Substitutions in a minibinder directed against UPF0178 protein OB0454

The target was UPF0178 protein OB0454 from Oceanobacillus iheyensis.

Target sequence: MKVYVDADACPVKDIIIKESGKQNIAVTLVTSLSHYSLHEHPSHVETIYVDTGADAADYRIMQLANKGDIIVTQDYGLASLALAKGCYVLHHKGFAYTNHNIDQLLQSRYLSAKERKSGKRTKGPKALTEEDRINFNQLFLQYITK

Starting binder sequence: MSVEEVLARLRERGSRLAYRVFRNLYRFFPRGLMSADEVYEFLRSVQGDSSESIEDARFIYSFLKRRE

This is the structural model for those sequences.
Amino acid sequence: MKVYVDADACPVKDIIIKESGKQNIAVTLVTSLSHYSLHEHPSHVETIYVDTGADAADYRIMQLANKGDIIVTQDYGLASLALAKGCYVLHHKGFAYTNHNIDQLLQSRYLSAKERKSGKRTKGPKALTEEDRINFNQLFLQYITK
Amino acid sequence: MSVEEVLARLRERGSRLAYRVFRNLYRFFPRGLMSADEVYEFLRSVQGDSSESIEDARFIYSFLKRRE
Repeated sequence: MKVYVDADACPVKDIIIKESGKQNIAVTLVTSLSHYSLHEHPSHVETIYVDTGADAADYRIMQLANKGDIIVTQDYGLASLALAKGCYVLHHKGFAYTNHNIDQLLQSRYLSAKERKSGKRTKGPKALTEEDRINFNQLFLQYITK
Repeated sequence: MSVEEVLARLRERGSRLAYRVFRNLYRFFPRGLMSADEVYEFLRSVQGDSSESIEDARFIYSFLKRRE
């Protein structure tokens, strides 16, 4: 079991690195060259840099991940593909994507965009709260200690 | 035939998994990240071996191959 992270949009990398290290689980951070960093990570973590072209990080994660691996992403498109491959897919706000909820999540995003075009106000993405971080930490531990 | 028409036909056939996968996978094709062969292999790897699943993958493949 390995962990792949869509790192450009992941606000919980610190939790992932810390808890995976305690379990000696390898982590691959996939990020674009526009976010290149000289930051050093523990030995269980590697970083793969991809071109800044659209979808390159998502493609690399989909290519690398195998059945039973964990994917952390906010991209519902990547989540849909990873679920089809038999991966566990987690959102940074502390919920798992499942084959049962993915279509509803995609529909909710479509309806919010449609409502904004019509002038209706919808709740936008909320900033990451401490409760969100606690929820993600608990969820992540459930998957890596299975 | 357009991507939208392919998706509409998959929905009409009740091919829910093929529809979801192709809708989210197609974005890699115009950018040259995936070939028609690679899309076909992905579809076959994530679906069962029913005749309907094979027909869906072949339908998508033929569409993509004409555009390569």

All structures and effects on binding were computed predictions, not measurements.

(1) The Arg16Lys, Asn24Gly, Leu33Tyr variant was expected to bind more tightly than the starting design. In a binder loop, Tyr33 kept leucine's contacts with target Asp55 and Tyr59, while also reaching Ala56 and hydrogen-bonding to the Ala54 backbone. In binder helix 2, Lys16 lost the salt bridge to target Asp103, which binder Arg20 took up, and Gly24 only grazed target Gly77, Ser80 and Leu81. The added loop contacts offered a plausible explanation, but no substitution was tested alone. This candidate became the incumbent, the design on which further substitutions were made.

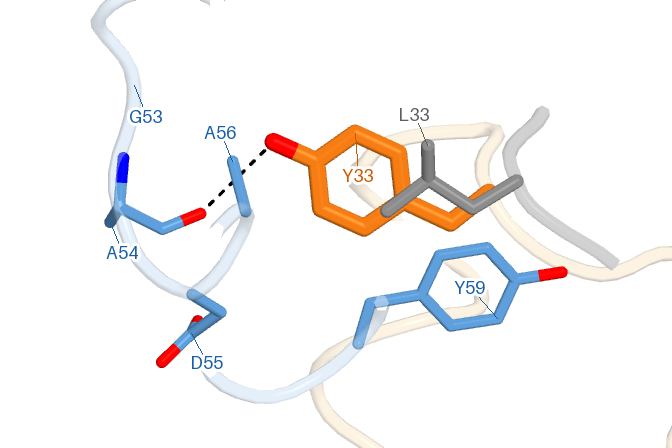
Leu33Tyr near target Ala54, Asp55, Ala56 and Tyr59, with the old side chain gray, the new one orange and target residues blue. Throughout, dashed lines are the polar contacts of just the one model drawn; only those that persist from model to model count as bonds in the text.

(2) For Val3Tyr, the predicted outcome was a gain of affinity. Neither side chain at this helix 1 position made lasting contact with the target. Elsewhere, binder Arg20 replaced binder Arg23 against target Leu106 and lost a hydrogen bond to the target Asn99 backbone. These shifts did not clearly explain the gain. Tyr3 was carried forward.

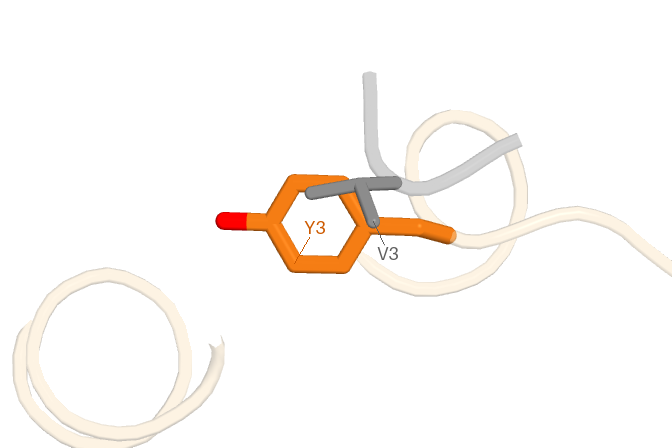
Val3Tyr, with no target residue close enough to be drawn.

(3) For predicted binding, Val21Leu with Arg66Glu was beneficial. In helix 2, Val21 had only brushed target Leu81 and Ala84, whereas the longer leucine settled against Leu81. Position 66, in helix 4, had no steady target contact before or after. Better hydrophobic packing was a likely cause, although the charge reversal could also have contributed. Both substitutions entered the incumbent.

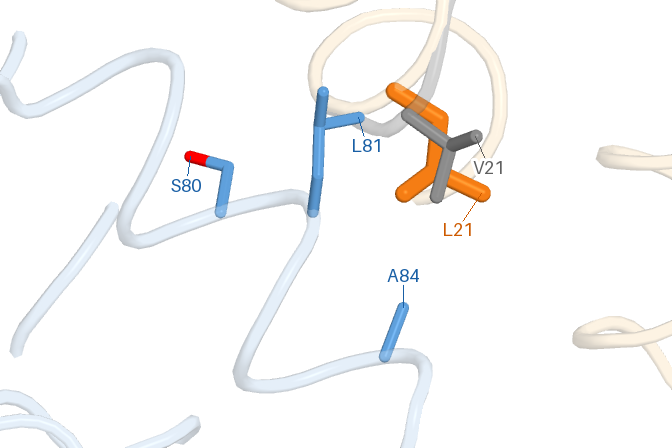
Val21Leu near target Ser80, Leu81 and Ala84.

(4) After Tyr33Ile, Phe42Ile and Val46Ile, the computed affinity was far lower. In the incumbent, Tyr33 lay against target Asp55, Ala56 and Tyr59. From helix 3, Phe42 covered target Met62, Leu81 and Lys85, and Val46 met target Ala84 and Lys85. The candidate could not be placed reliably, so its contacts were unknown. Branched isoleucines may have been poor replacements for the broad aromatic rings. The incumbent was retained.

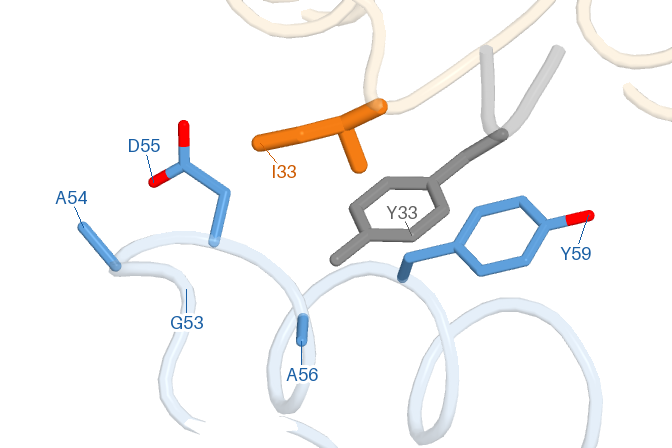
Tyr33Ile near target Ala54, Asp55, Ala56 and Tyr59.

(5) In the Lys16Tyr, Met34Arg variant, the binder's modelled hold was much weaker. Tyr16, like lysine, only skimmed target Asp103. In the loop, Met34 had rested on target Tyr59 and Met62, but Arg34 kept only Tyr59. Binder Phe28 also lost target Met62, and binder Leu21 lost target Leu81. A charge may have disturbed this hydrophobic cluster, though an effect of Tyr16 was not excluded. Neither substitution was kept.

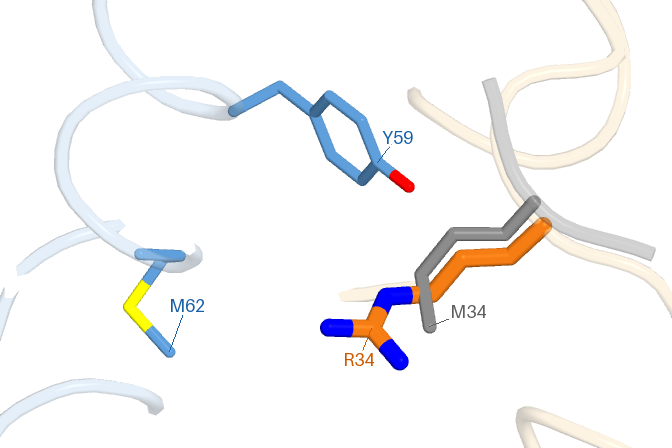
Met34Arg near target Tyr59 and Met62.

(6) The Arg27Phe, Phe42Ile variant was expected to bind far more weakly than the incumbent. Arg27, in helix 2, had formed salt bridges with target Asp55, Asp58 and Asp75, which phenylalanine cannot do. Phe42Ile again removed the ring lying on target Met62 and Leu81. No dependable binding arrangement emerged, and either loss could have been responsible. The candidate was discarded.

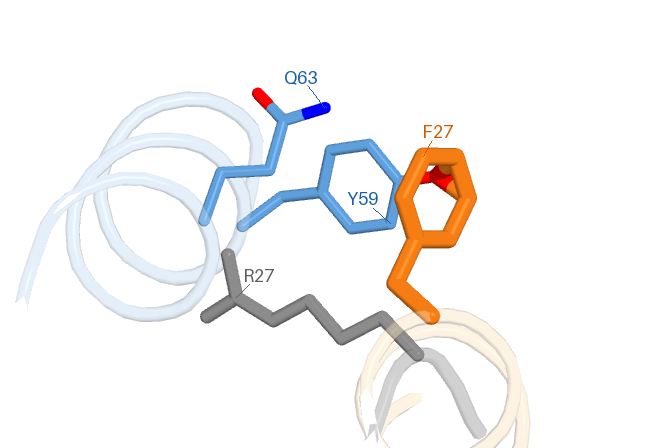
Arg27Phe near target Tyr59 and Gln63, with the old binder superimposed on the new pose.

(7) For Gly24Tyr with Phe28Arg, the predicted outcome was a large loss of affinity. Phe28, in helix 2, had nestled among target Asp55, Asp58, Tyr59, Met62 and Leu81, while Gly24 lay close to target Gly77 and Leu81. The new contacts were too uncertain to describe. Arginine may have suited the partly hydrophobic site poorly despite the nearby aspartates, or tyrosine may have lacked room. The incumbent stood.

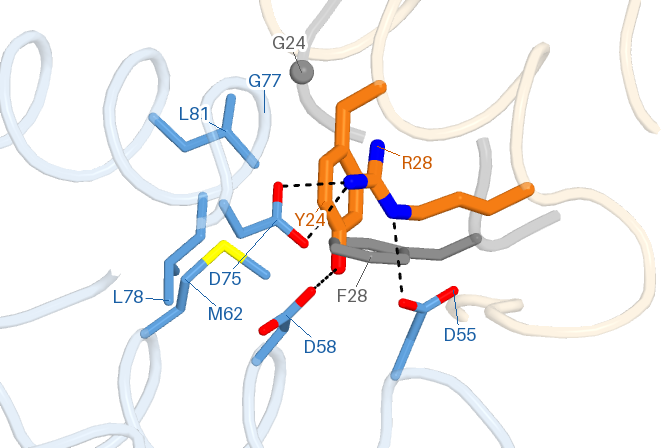
Phe28Arg and Gly24Tyr near target Asp55, Asp58, Met62, Gly77 and Leu81, with the old binder superimposed on the new pose.

(8) For computed binding, Gly24Asp with Arg31Leu was harmful. Both helix 2 positions had previously made only glancing contact. Asp24 now pressed against target Gly77, Ser80 and Leu81 and hydrogen-bonded to Ser80, and Leu31 leaned on target Asp55. However, binder Leu21 lost target Leu81, and the salt bridge to target Asp103 passed from binder Arg20 to Arg23. The added contacts may have been chemically mismatched, placing a carboxylate beside a target leucine and a leucine beside a target carboxylate. Both substitutions were dropped.

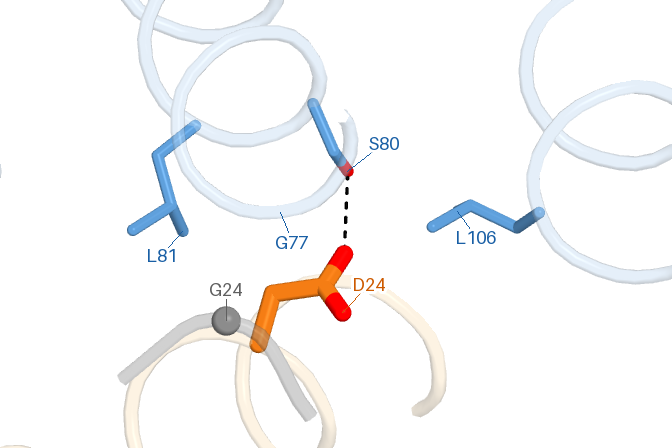
Gly24Asp near target Gly77, Ser80, Leu81 and Leu106.

(9) After Arg20Lys and Val46Asn, the predicted affinity was much lower. Lys20, in helix 2, preserved the salt bridge to target Asp103 but lost arginine's packing against Ser80, Ile102 and Leu106. Polar Asn46 still met target Ala84 but no longer Lys85. Conserving charge may not have sufficed at position 20, although the effect of replacing the hydrophobic valine could not be separated. The incumbent was unchanged.

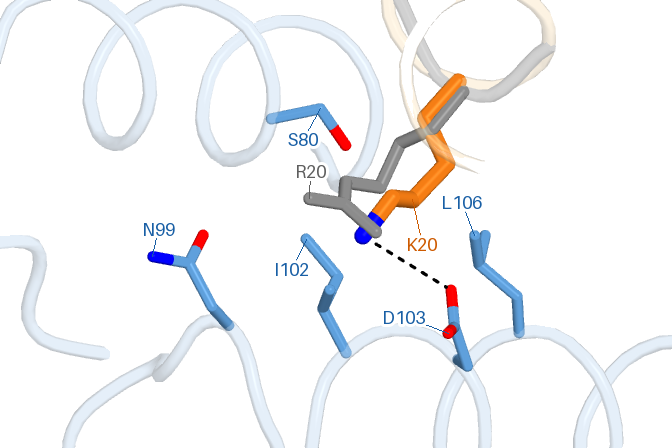
Arg20Lys near target Ser80, Ile102, Asp103 and Leu106.

(10) In the Arg31Gln, Val46Arg variant, the binder's predicted hold was weaker. Gln31 turned a marginal contact with target Asp55 into a hydrogen bond. Arg46 kept valine's contacts with target Ala84 and Lys85 but brought a positive charge close to that lysine. Binder Met34 and Phe42 both lost target Met62, and binder Leu21 lost target Leu81. Repulsion and loosened packing plausibly outweighed the new bonding, and the candidate was set aside.

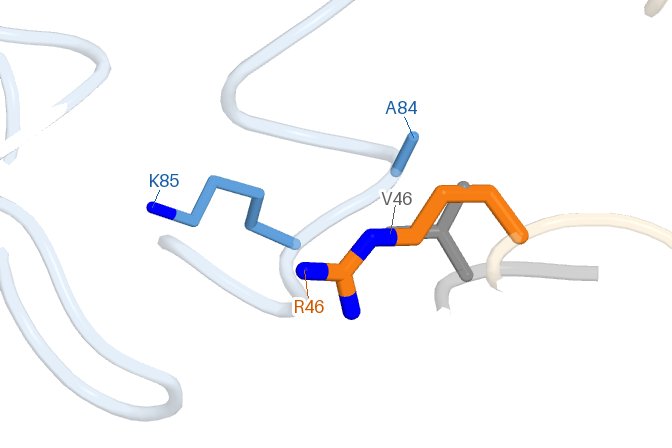
Val46Arg near target Ala84 and Lys85.

(11) The Gly24Tyr, Met34Val variant was expected to bind much more weakly than the incumbent. It had no well-defined position on the target. The shorter valine may have failed to span target Tyr59 and Met62 as methionine had, and tyrosine may have crowded target Gly77 and Leu81. Crowding would also fit candidate 7, but Gly24Tyr was never tested alone. Neither substitution was adopted.

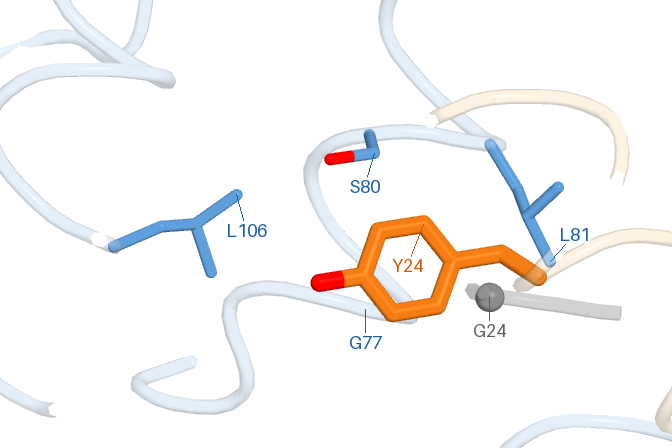
Gly24Tyr near target Gly77, Ser80, Leu81 and Leu106.

(12) For Leu25Val with Tyr33Met, the predicted outcome was essentially no change in affinity. Val25, in helix 2, retained leucine's contact with target Leu81. Met33 reproduced tyrosine's packing against target Asp55, Ala56 and Tyr59, along with the backbone hydrogen bond to Tyr59. An aromatic ring therefore appeared dispensable at position 33. With no advantage gained, the incumbent remained.

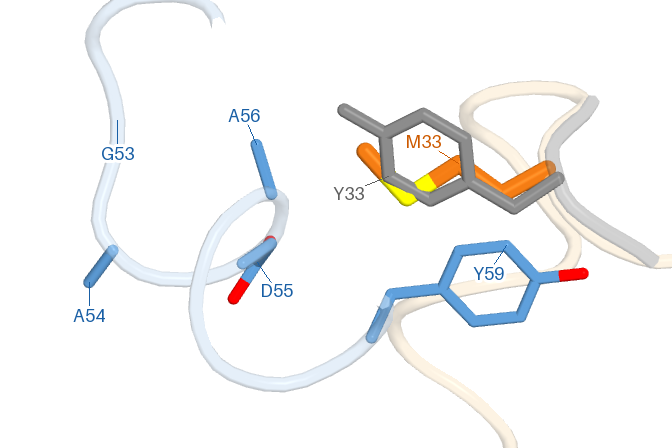
Tyr33Met near target Ala54, Asp55, Ala56 and Tyr59.

(13) For modelled binding, the combination of Leu21Tyr, Phe28Ala and Val46Tyr was very harmful. Alanine removed the ring that had lain among target Tyr59, Met62 and Leu81. The tyrosines added bulk where binder Leu21 had met target Leu81 and binder Val46 had met target Ala84 and Lys85. A cavity, crowding or both could have been responsible, but no reliable complex was obtained to distinguish them. The candidate was rejected.

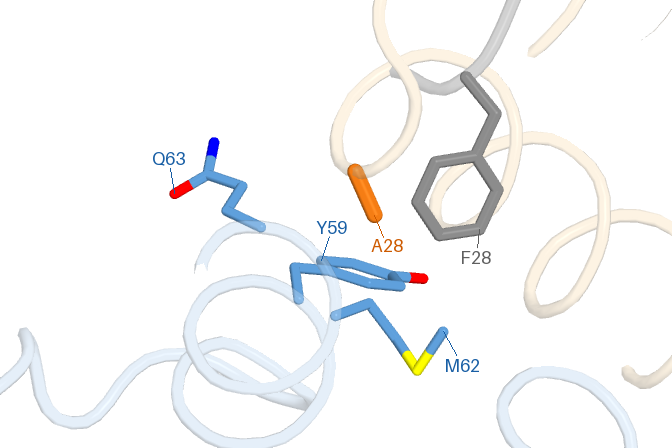
Phe28Ala near target Tyr59, Met62 and Gln63, with the old binder superimposed on the new pose.

(14) After Leu17Arg and Pro30Val, both in helix 2, the computed affinity was higher. Leu17 had made no persistent target contact, whereas Arg17 reached target Ala84. Position 30 stayed out of the interface, and binder Arg27 lost its packing against target Asp58 while keeping the salt bridge. Arginine's reach may have extended the interface, or removing proline may have eased the helix backbone. Both substitutions were kept.

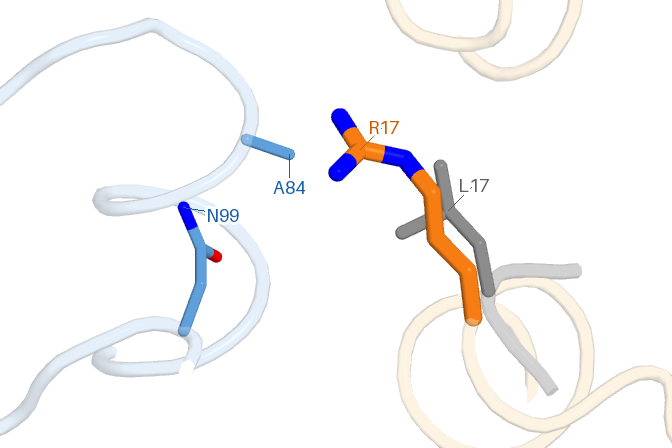
Leu17Arg near target Ala84 and Asn99.

Candidate 14 was the best design overall and was predicted to bind far better than the starting design. It carried Val3Tyr, Arg16Lys, Leu17Arg, Val21Leu, Asn24Gly, Pro30Val, Leu33Tyr and Arg66Glu.

Final binder sequence: MSYEEVLARLRERGSKRAYRLFRGLYRFFVRGYMSADEVYEFLRSVQGDSSESIEDARFIYSFLKERE

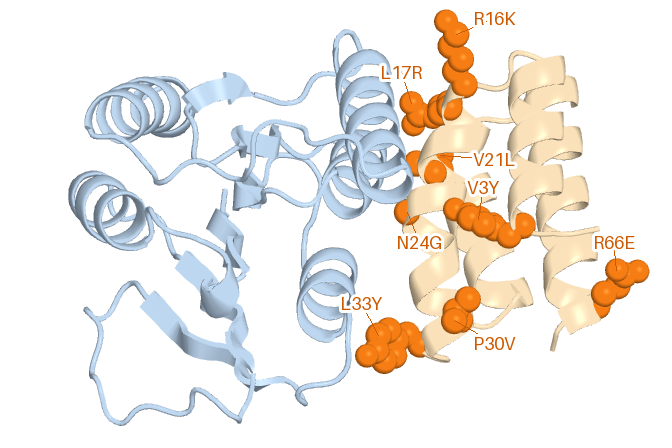
The final complex, with the target pale blue, the binder pale orange and side chains that differ from the start as orange spheres.

The predictions favored hydrophobic coverage of target Tyr59, Met62, Leu81 and Ala84. The binder supplied it with aromatic rings at 28 and 42, methionine at 34, and aliphatic side chains at 21, 25 and 46. Tyrosine or methionine served at binder position 33, with a backbone hydrogen bond to target Tyr59. Beside this patch, arginine was favored at binder position 27, facing target Asp55, Asp58 and Asp75, and at position 20, where it combined packing with a salt bridge to target Asp103. Glycine at 24 and arginine at 17 also accompanied predicted gains.

Candidates fared worse in the predictions when they removed the rings at binder positions 28 or 42, put bulk or charge at 24, shortened or charged residue 34, or placed polar or positive side chains at 46, next to target Lys85. Additional hydrogen bonds did not ensure a gain where hydrophobic packing was lost. Because nearly all substitutions were made in groups, these preferences at individual positions remained inferences.